# Fitting a minibinder to a cotton bHLH protein

A helical protein surface poses a chemical problem: its greasy side chains lie beside charged ones, and a partner must accommodate both. Here that surface belongs to transcription factor bHLH121-like isoform X2 from Gossypium hirsutum.

Target sequence: MDHQWKPNDFSMPAAADLDPSNPEPRQRQEMEATDPIAARKVQKADREKLRRDKLNEQFVELGNTLDPDRPKNDKVTILVDTTQMLKDLTVEVNRLRAECSSLTEESRELTQEKNEL

Starting 65-residue minibinder: MSRRRRRRDRAERILKRIRRKEEEIDGNPRVQKLIKLIRKLFKIGDNMDGDKYIVLDLLAEILNI

Folding the sequences together gives this model.
Amino acid sequence: MDHQWKPNDFSMPAAADLDPSNPEPRQRQEMEATDPIAARKVQKADREKLRRDKLNEQFVELGNTLDPDRPKNDKVTILVDTTQMLKDLTVEVNRLRAECSSLTEESRELTQEKNEL
Amino acid sequence: MSRRRRRRDRAERILKRIRRKEEEIDGNPRVQKLIKLIRKLFKIGDNMDGDKYIVLDLLAEILNI
Repeated sequence: MDHQWKPNDFSMPAAADLDPSNPEPRQRQEMEATDPIAARKVQKADREKLRRDKLNEQFVELGNTLDPDRPKNDKVTILVDTTQMLKDLTVEVNRLRAECSSLTEESRELTQEKNEL
Repeated sequence: MSRRRRRRDRAERILKRIRRKEEEIDGNPRVQKLIKLIRKLFKIGDNMDGDKYIVLDLLAEILNI
């Protein structure tokens, strides 16, 4: 009934084999391994890795949005292609908005023509 | 049928066309893609502390600002 396994070791299950022998002072081992300076270094590195991973994921998503069939992998190419697509899409949106404005003006002219007759 | 009623009917048809066009814009896949691309660029810019101005410069060029 040896029980080295501890709840506080749970967040590292991939390393469960690291400490097979066990009365897992693991709760305390994490506290002991975490002198204040070492703990902050680990927390900082984790946050930096999360930021890098998030940024890479965002570029992957951007590339997939540009071309789902053949997404580019190069960040500079992705940004250049995004810029061109934004320009093209903005022209189309402006054209659609101009059509709405034209229809609105026609409706106003018909209303004004009615009042003058 | 009076002339006033015919003009009212025309105006109502035009208003329906305006509403339909507005719905086309809101549901337009290319408009949705534009919004998605802009949102993703802002998120990237937020995570590029040293280089977020590259994204802002690109957007300003596109918007002619």

The structures and binding effects below, however plausible, are computed rather than measured. Mutated residues always belong to the binder, and the partners they touch belong to the target.

## Along the target's helices

Problem: Glu22→Phe, Ile25→Phe, Lys40→Ile and Leu59→Thr come together. Glu22 grazes target Cys100, Ile25 touches Leu96, Lys40 meets Leu62 and pairs with Glu61, and Leu59 brushes Leu86. Does this help or harm binding?

Solution: It is predicted to help, and all four mutations carry forward. Both phenylalanines reach Val93, with Phe25 also covering Leu96, Arg97 and Cys100. Ile40 keeps its neighbors without the salt bridge, and Thr59 has no steady partner. Added nonpolar burial may explain the gain.

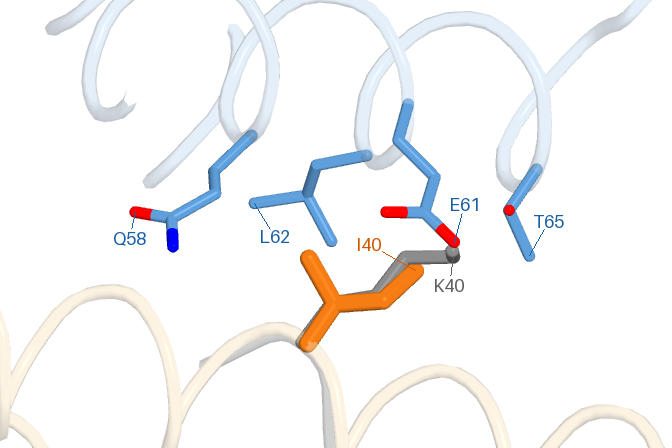
Lys40→Ile near target Glu61 and Leu62, with the old side chain gray, the new one orange and target residues blue. Each close-up shows one of several predicted models, with close polar atoms joined by dashes; the text counts only contacts that most of the models share.

## The binder's second helix and its approach

Problem: Leu41 touches target Thr82, Ile44 lies against Leu55, Gln58 and Phe59, and Asn47 hydrogen-bonds to Gln58 and Arg51's backbone. Does a variant with Leu41→Glu, Ile44→Val and Asn47→Lys gain or lose affinity?

Solution: It loses much of its predicted affinity and has no reliable binding position. Burying a charge at position 41 is one plausible cause.

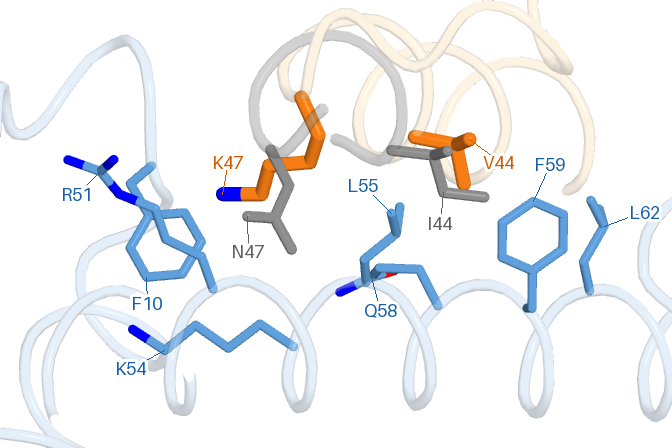
Ile44→Val and Asn47→Lys near target Leu55, Gln58 and Phe59.

Problem: Asn28→His and Lys43→Tyr replace residues that graze target Leu96 and Gln58/Glu61, respectively. With Leu41→Lys beside Thr82 and Asn47→Arg beside Gln58, are they an upgrade?

Solution: No, they are a large predicted downgrade, with uncertain docking. Both charges have now fared badly at position 41, suggesting a nonpolar preference, though neither is tested alone.

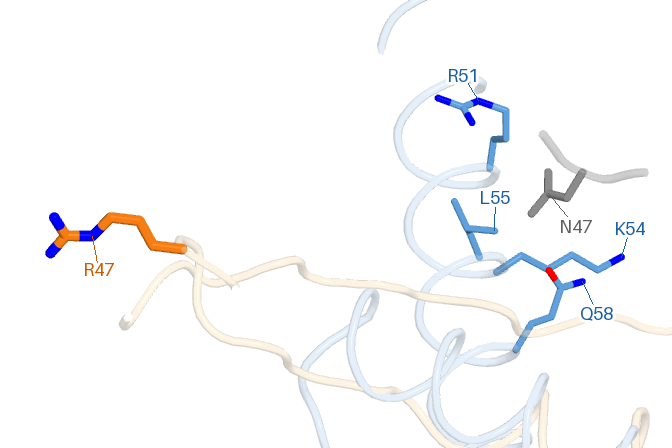
Asn47→Arg, overlaid on the earlier pose, near target Arg51 and Lys54.

Problem: Leu37 nestles among target Thr65, Leu66, Met85 and Leu86. Does Leu37→Met, with Asn28→Trp, Lys43→Tyr and Ile44→His at the sites just described, reduce the binder's hold?

Solution: Yes, the modelled hold drops sharply, leaving no trustworthy complex. Histidine may be too polar for the patch Ile44 covers.

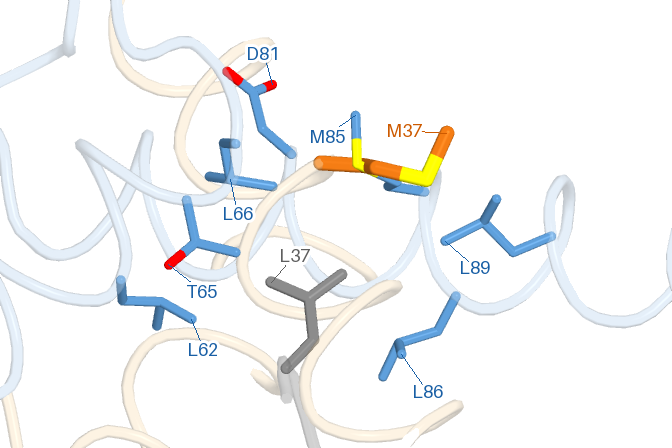
Leu37→Met, overlaid on the earlier pose, near target Leu66 and Met85.

Problem: Phe22→Glu, Leu41→Lys and Ile44→Ser alter contacts with target Val93, Thr82 and the Leu55 patch. Should you expect binding to stay intact or change?

Solution: Expect a change, much for the worse. No convincing pose emerges, probably because three greasy contacts turn polar.

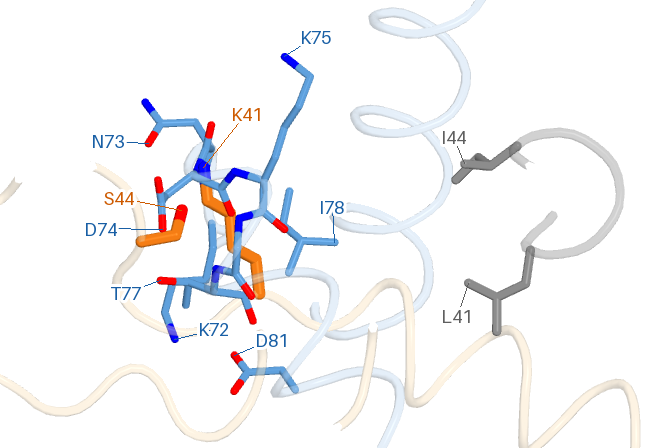
Leu41→Lys and Ile44→Ser, overlaid on the earlier pose, with target Lys75, Ile78 and Asp81.

Problem: Phe25 and Val31 share target Val93, Leu34 meets Leu86 and Leu89, and Lys36 touches Thr65. Do Phe25→Met, Val31→Ala, Leu34→Phe and Lys36→Phe help or harm?

Solution: They greatly harm predicted binding, and placement becomes uncertain. All the replacements are nonpolar, so shape probably matters too.

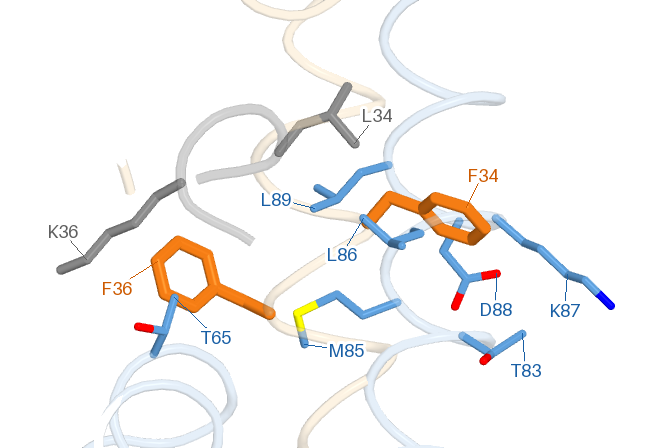
Leu34→Phe and Lys36→Phe, overlaid on the earlier pose, with target Thr65, Leu86 and Leu89.

Problem: Phe22→Met and Phe25→Tyr alter contacts around target Val93, Leu37→Arg around Leu66, and Ile44→Ser around Phe59. Does affinity rise or fall?

Solution: Predicted affinity falls steeply, with no dependable pose. Arginine in Leu37's largely nonpolar pocket is one suspect.

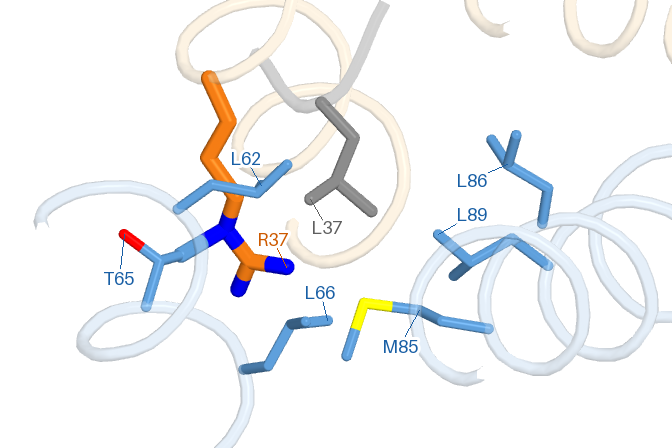
Leu37→Arg near target Leu66, Met85 and Leu86.

## Around target Arg97

Problem: Ile18 has no steady partner, while Lys21 touches target Arg97 and makes a backbone hydrogen bond with it. Are Ile18→Thr and Lys21→Glu an upgrade?

Solution: No, they are a predicted sideways move and are not kept. Glu21 forms a salt bridge with Arg97, perhaps offset by lost packing against target Val93 and Leu86.

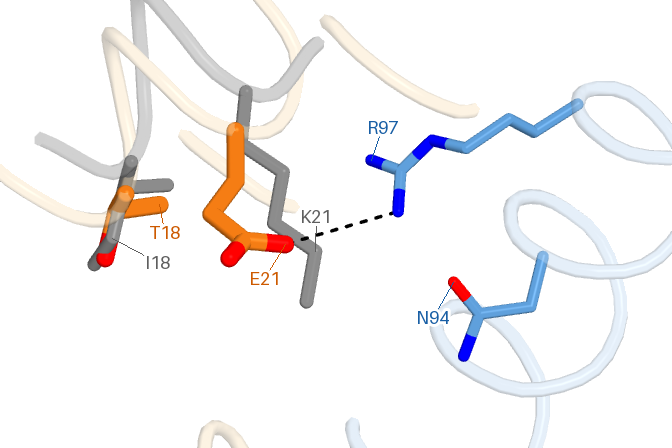
Lys21→Glu and Ile18→Thr with target Asn94 and Arg97.

Problem: Lys21→Thr changes that same Arg97 contact, and Glu61→Asp shortens a binder side chain paired with target Lys87. Is the hold reduced?

Solution: No, the computed hold is about the same, and neither mutation is kept. Thr21 only grazes Arg97 and Asp61 loses the bridge, suggesting both contacts are dispensable.

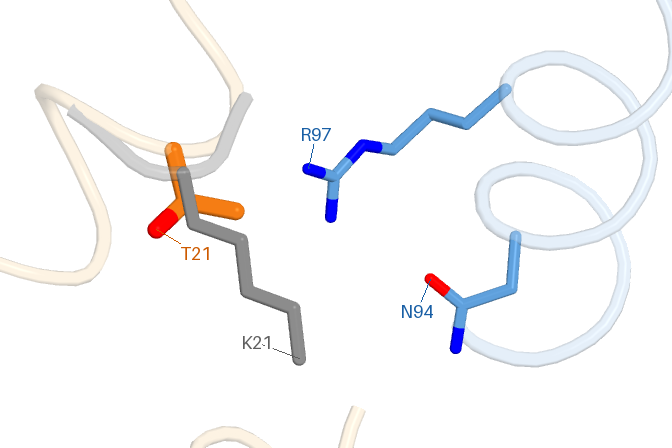
Lys21→Thr near target Asn94 and Arg97.

## The central face and its edges

Problem: Phe22 touches target Val93, Glu24 pairs with Arg97, Leu34 meets Leu86 and Leu89, and Lys43 grazes Glu61. Do Phe22→His, Glu24→Leu, Leu34→Ala and Lys43→Arg leave binding intact?

Solution: No, predicted binding worsens. The binder shifts, His22 merely brushes Cys100, Leu24 loses contact and Ala34 retains only Leu89. Arg43's new bridge to Glu61 apparently cannot compensate.

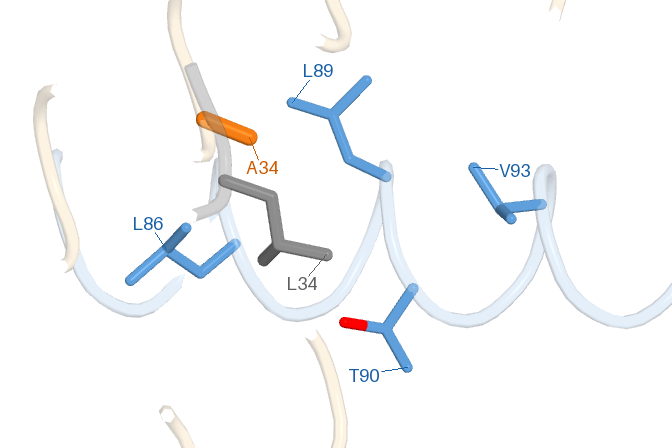
Leu34→Ala near target Leu86 and Leu89.

Problem: Lys36 rests against target Thr65, while Val55 and Thr59 lack steady partners. Do Lys36→Arg, Val55→Pro and Thr59→Met help or harm?

Solution: They greatly help predicted binding, and all carry forward. Their own contacts do not explain it: Arg36 still touches Thr65, and the others remain unpartnered. Elsewhere, binder Leu37, Ile38 and Leu58 gain target Thr82, Leu86 and Lys87, respectively. Proline may stiffen its loop and settle the helices.

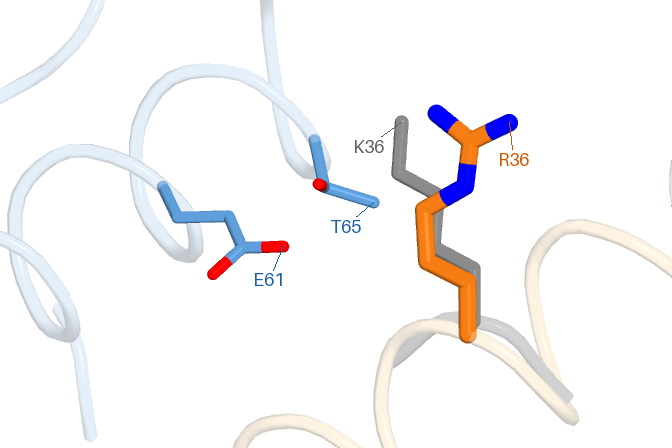
Lys36→Arg near target Glu61 and Thr65.

Problem: Met48 leans on target Leu55, and Lys52 has no steady contact. Does a variant with Met48→Phe and Lys52→Asp gain or lose affinity?

Solution: It loses considerable predicted affinity. Asp52 bridges to target Arg51 and Arg52, but Phe48 only skims Arg51, the binder shifts, and its Phe22 leaves Val93. The new charge pairs may come at packing's expense.

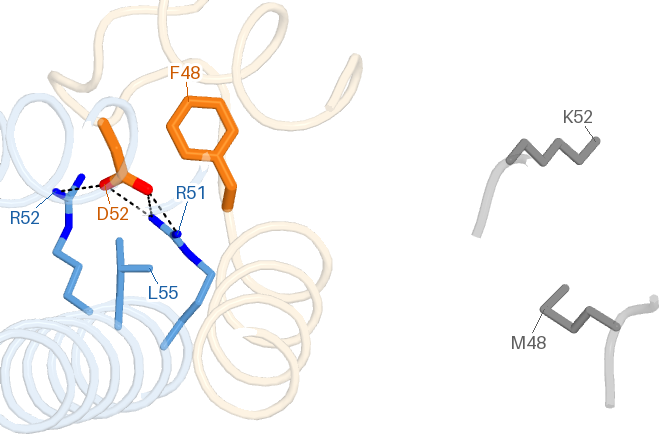
Lys52→Asp and Met48→Phe near target Arg51, Arg52 and Leu55, with the old binder overlaid on the new pose.

Problem: Lys21 sits against the similarly charged target Arg97, while Gly45 and Asp49 lack steady contacts. Are Lys21→Glu, Gly45→Val and Asp49→Asn an upgrade over the best design so far?

Solution: No, they are a large predicted downgrade, although Glu21 again bridges to Arg97. Its earlier variant was neutral, so suspicion falls on the other mutations. Neither makes steady target contact, but valine might crowd the binder's own fold.

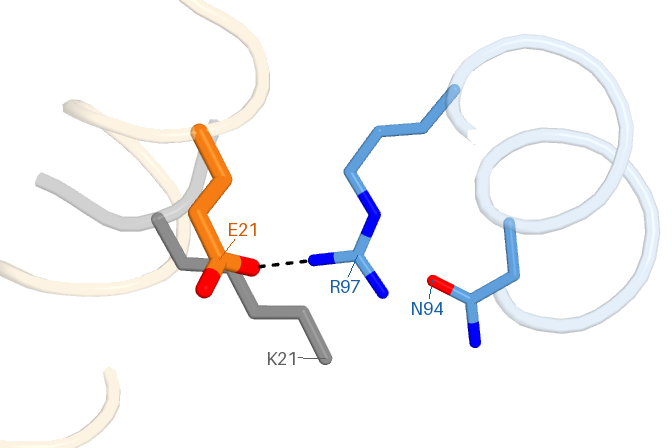
Lys21→Glu near target Asn94 and Arg97.

Problem: Lys43 now pairs with target Glu61, Leu58 covers Thr83, Leu86 and Lys87, and Ile62 touches Thr90. Do Lys43→Glu, Leu58→Gly and Ile62→Leu reduce the hold?

Solution: Yes, the modelled hold is reduced. Leu62 meets Trp5, which Gly58 scarcely reaches. Glu43 makes a backbone hydrogen bond with Gln58 but approaches the negative Glu61. Repulsion and lost packing probably both contribute.

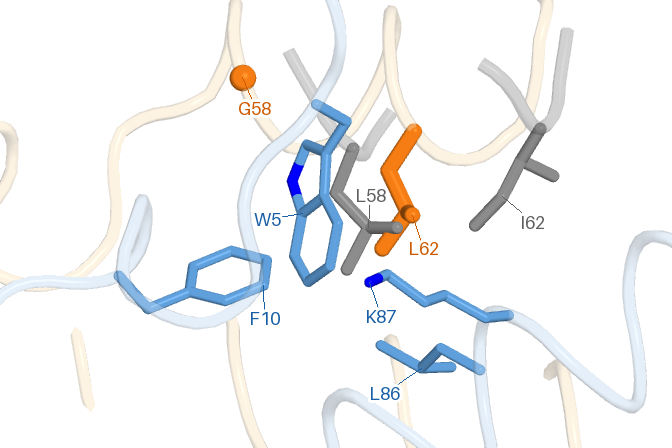
Ile62→Leu and Leu58→Gly near target Trp5, Leu86 and Lys87, with the old binder overlaid on the new pose.

Problem: Phe22 touches target Val93 and Arg97, Ile40 meets target Glu61 and Leu62, and the binder's Glu61 grazes Lys87. Should Phe22→Leu, Ile40→Gln and Glu61→Leu leave binding intact or change it?

Solution: Expect a change, much for the worse, with no reliable pose. Reduced nonpolar coverage at positions 22 and 40 could be responsible.

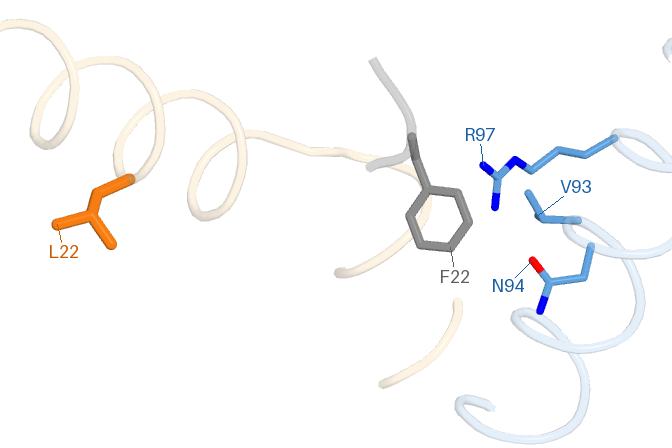
Phe22→Leu, overlaid on the earlier pose, near target Val93 and Arg97.

Problem: Phe25 touches target Arg97 and Cys100, Arg30 pairs with Glu92, and Leu34 and Ile38 share Leu86. Do Phe25→Ser, Arg30→His, Leu34→Val and Ile38→Asp help or harm?

Solution: They severely harm predicted binding, leaving the docking unresolved. Smaller side chains and a charge facing Leu86 are likely costs.

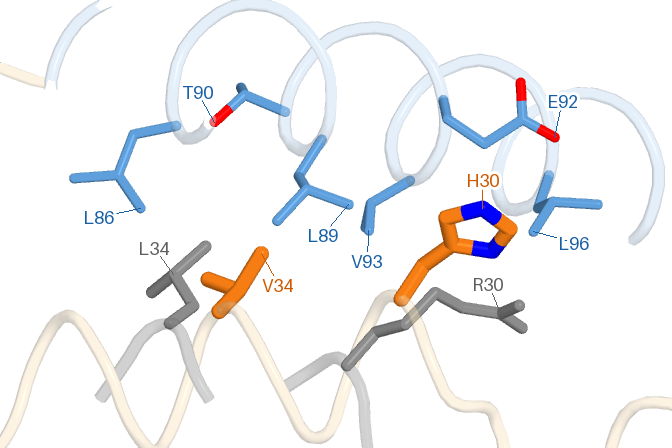
Arg30→His and Leu34→Val near target Leu86, Leu89 and Glu92.

Problem: Asn47 touches target Leu55 and hydrogen-bonds to Arg51's backbone and Gln58, while Ile65 lacks a steady partner. Does affinity rise or fall with Asn47→Glu and Ile65→Ala?

Solution: Predicted affinity rises, and both are kept. Glu47 trades those contacts for a salt bridge with Lys54, while Ala65 brushes Thr90 and Asn94. An acid plausibly suits this basic patch, though the mutations are not tested separately.

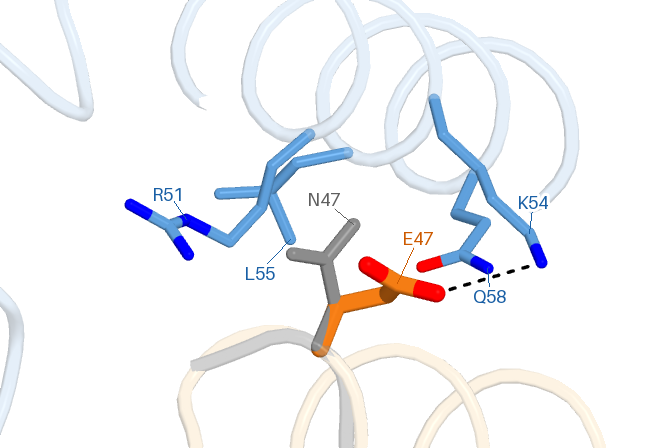
Asn47→Glu near target Arg51, Lys54 and Gln58, with the old binder overlaid on the new pose.

## What this target wants

That last variant is the overall best, with far better predicted binding than the start. It carries Glu22→Phe, Ile25→Phe, Lys36→Arg, Lys40→Ile, Asn47→Glu, Val55→Pro, Leu59→Met and Ile65→Ala.

Final sequence: MSRRRRRRDRAERILKRIRRKFEEFDGNPRVQKLIRLIRILFKIGDEMDGDKYIPLDLMAEILNA

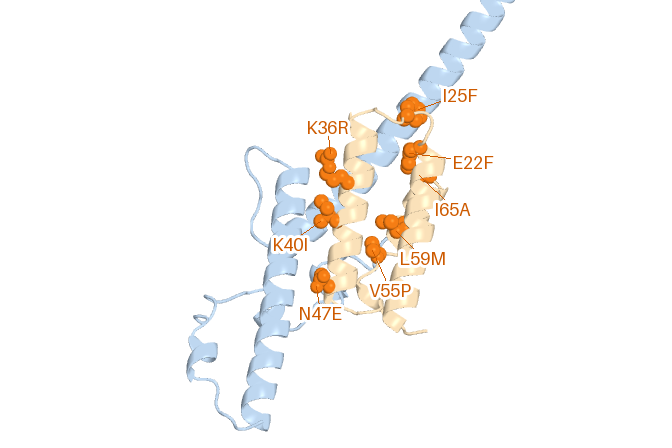
The final complex, with the target pale blue, the binder pale orange and side chains changed from the start as orange spheres.

The predictions favor a nonpolar stripe along the binder's second helix. Leu34, Leu37, Ile38 and Leu41 cover the region of target Leu66, Thr82, Met85, Leu86 and Leu89, while Ile40, Ile44 and Met48 cover target Leu55, Phe59 and Leu62. They also favor phenylalanines at binder positions 22 and 25 beside target Val93, and the binder's Arg36, Pro55 and Met59 as a set. At the edges, binder Glu24, Arg30 and Glu47 complement target Arg97, Glu92 and Lys54.

Because mutations come in groups, single-position preferences remain inferences. The predictions argue against putting polar or charged residues in the stripe, shrinking binder Leu34 or Leu58, and trading established packing for extra salt bridges.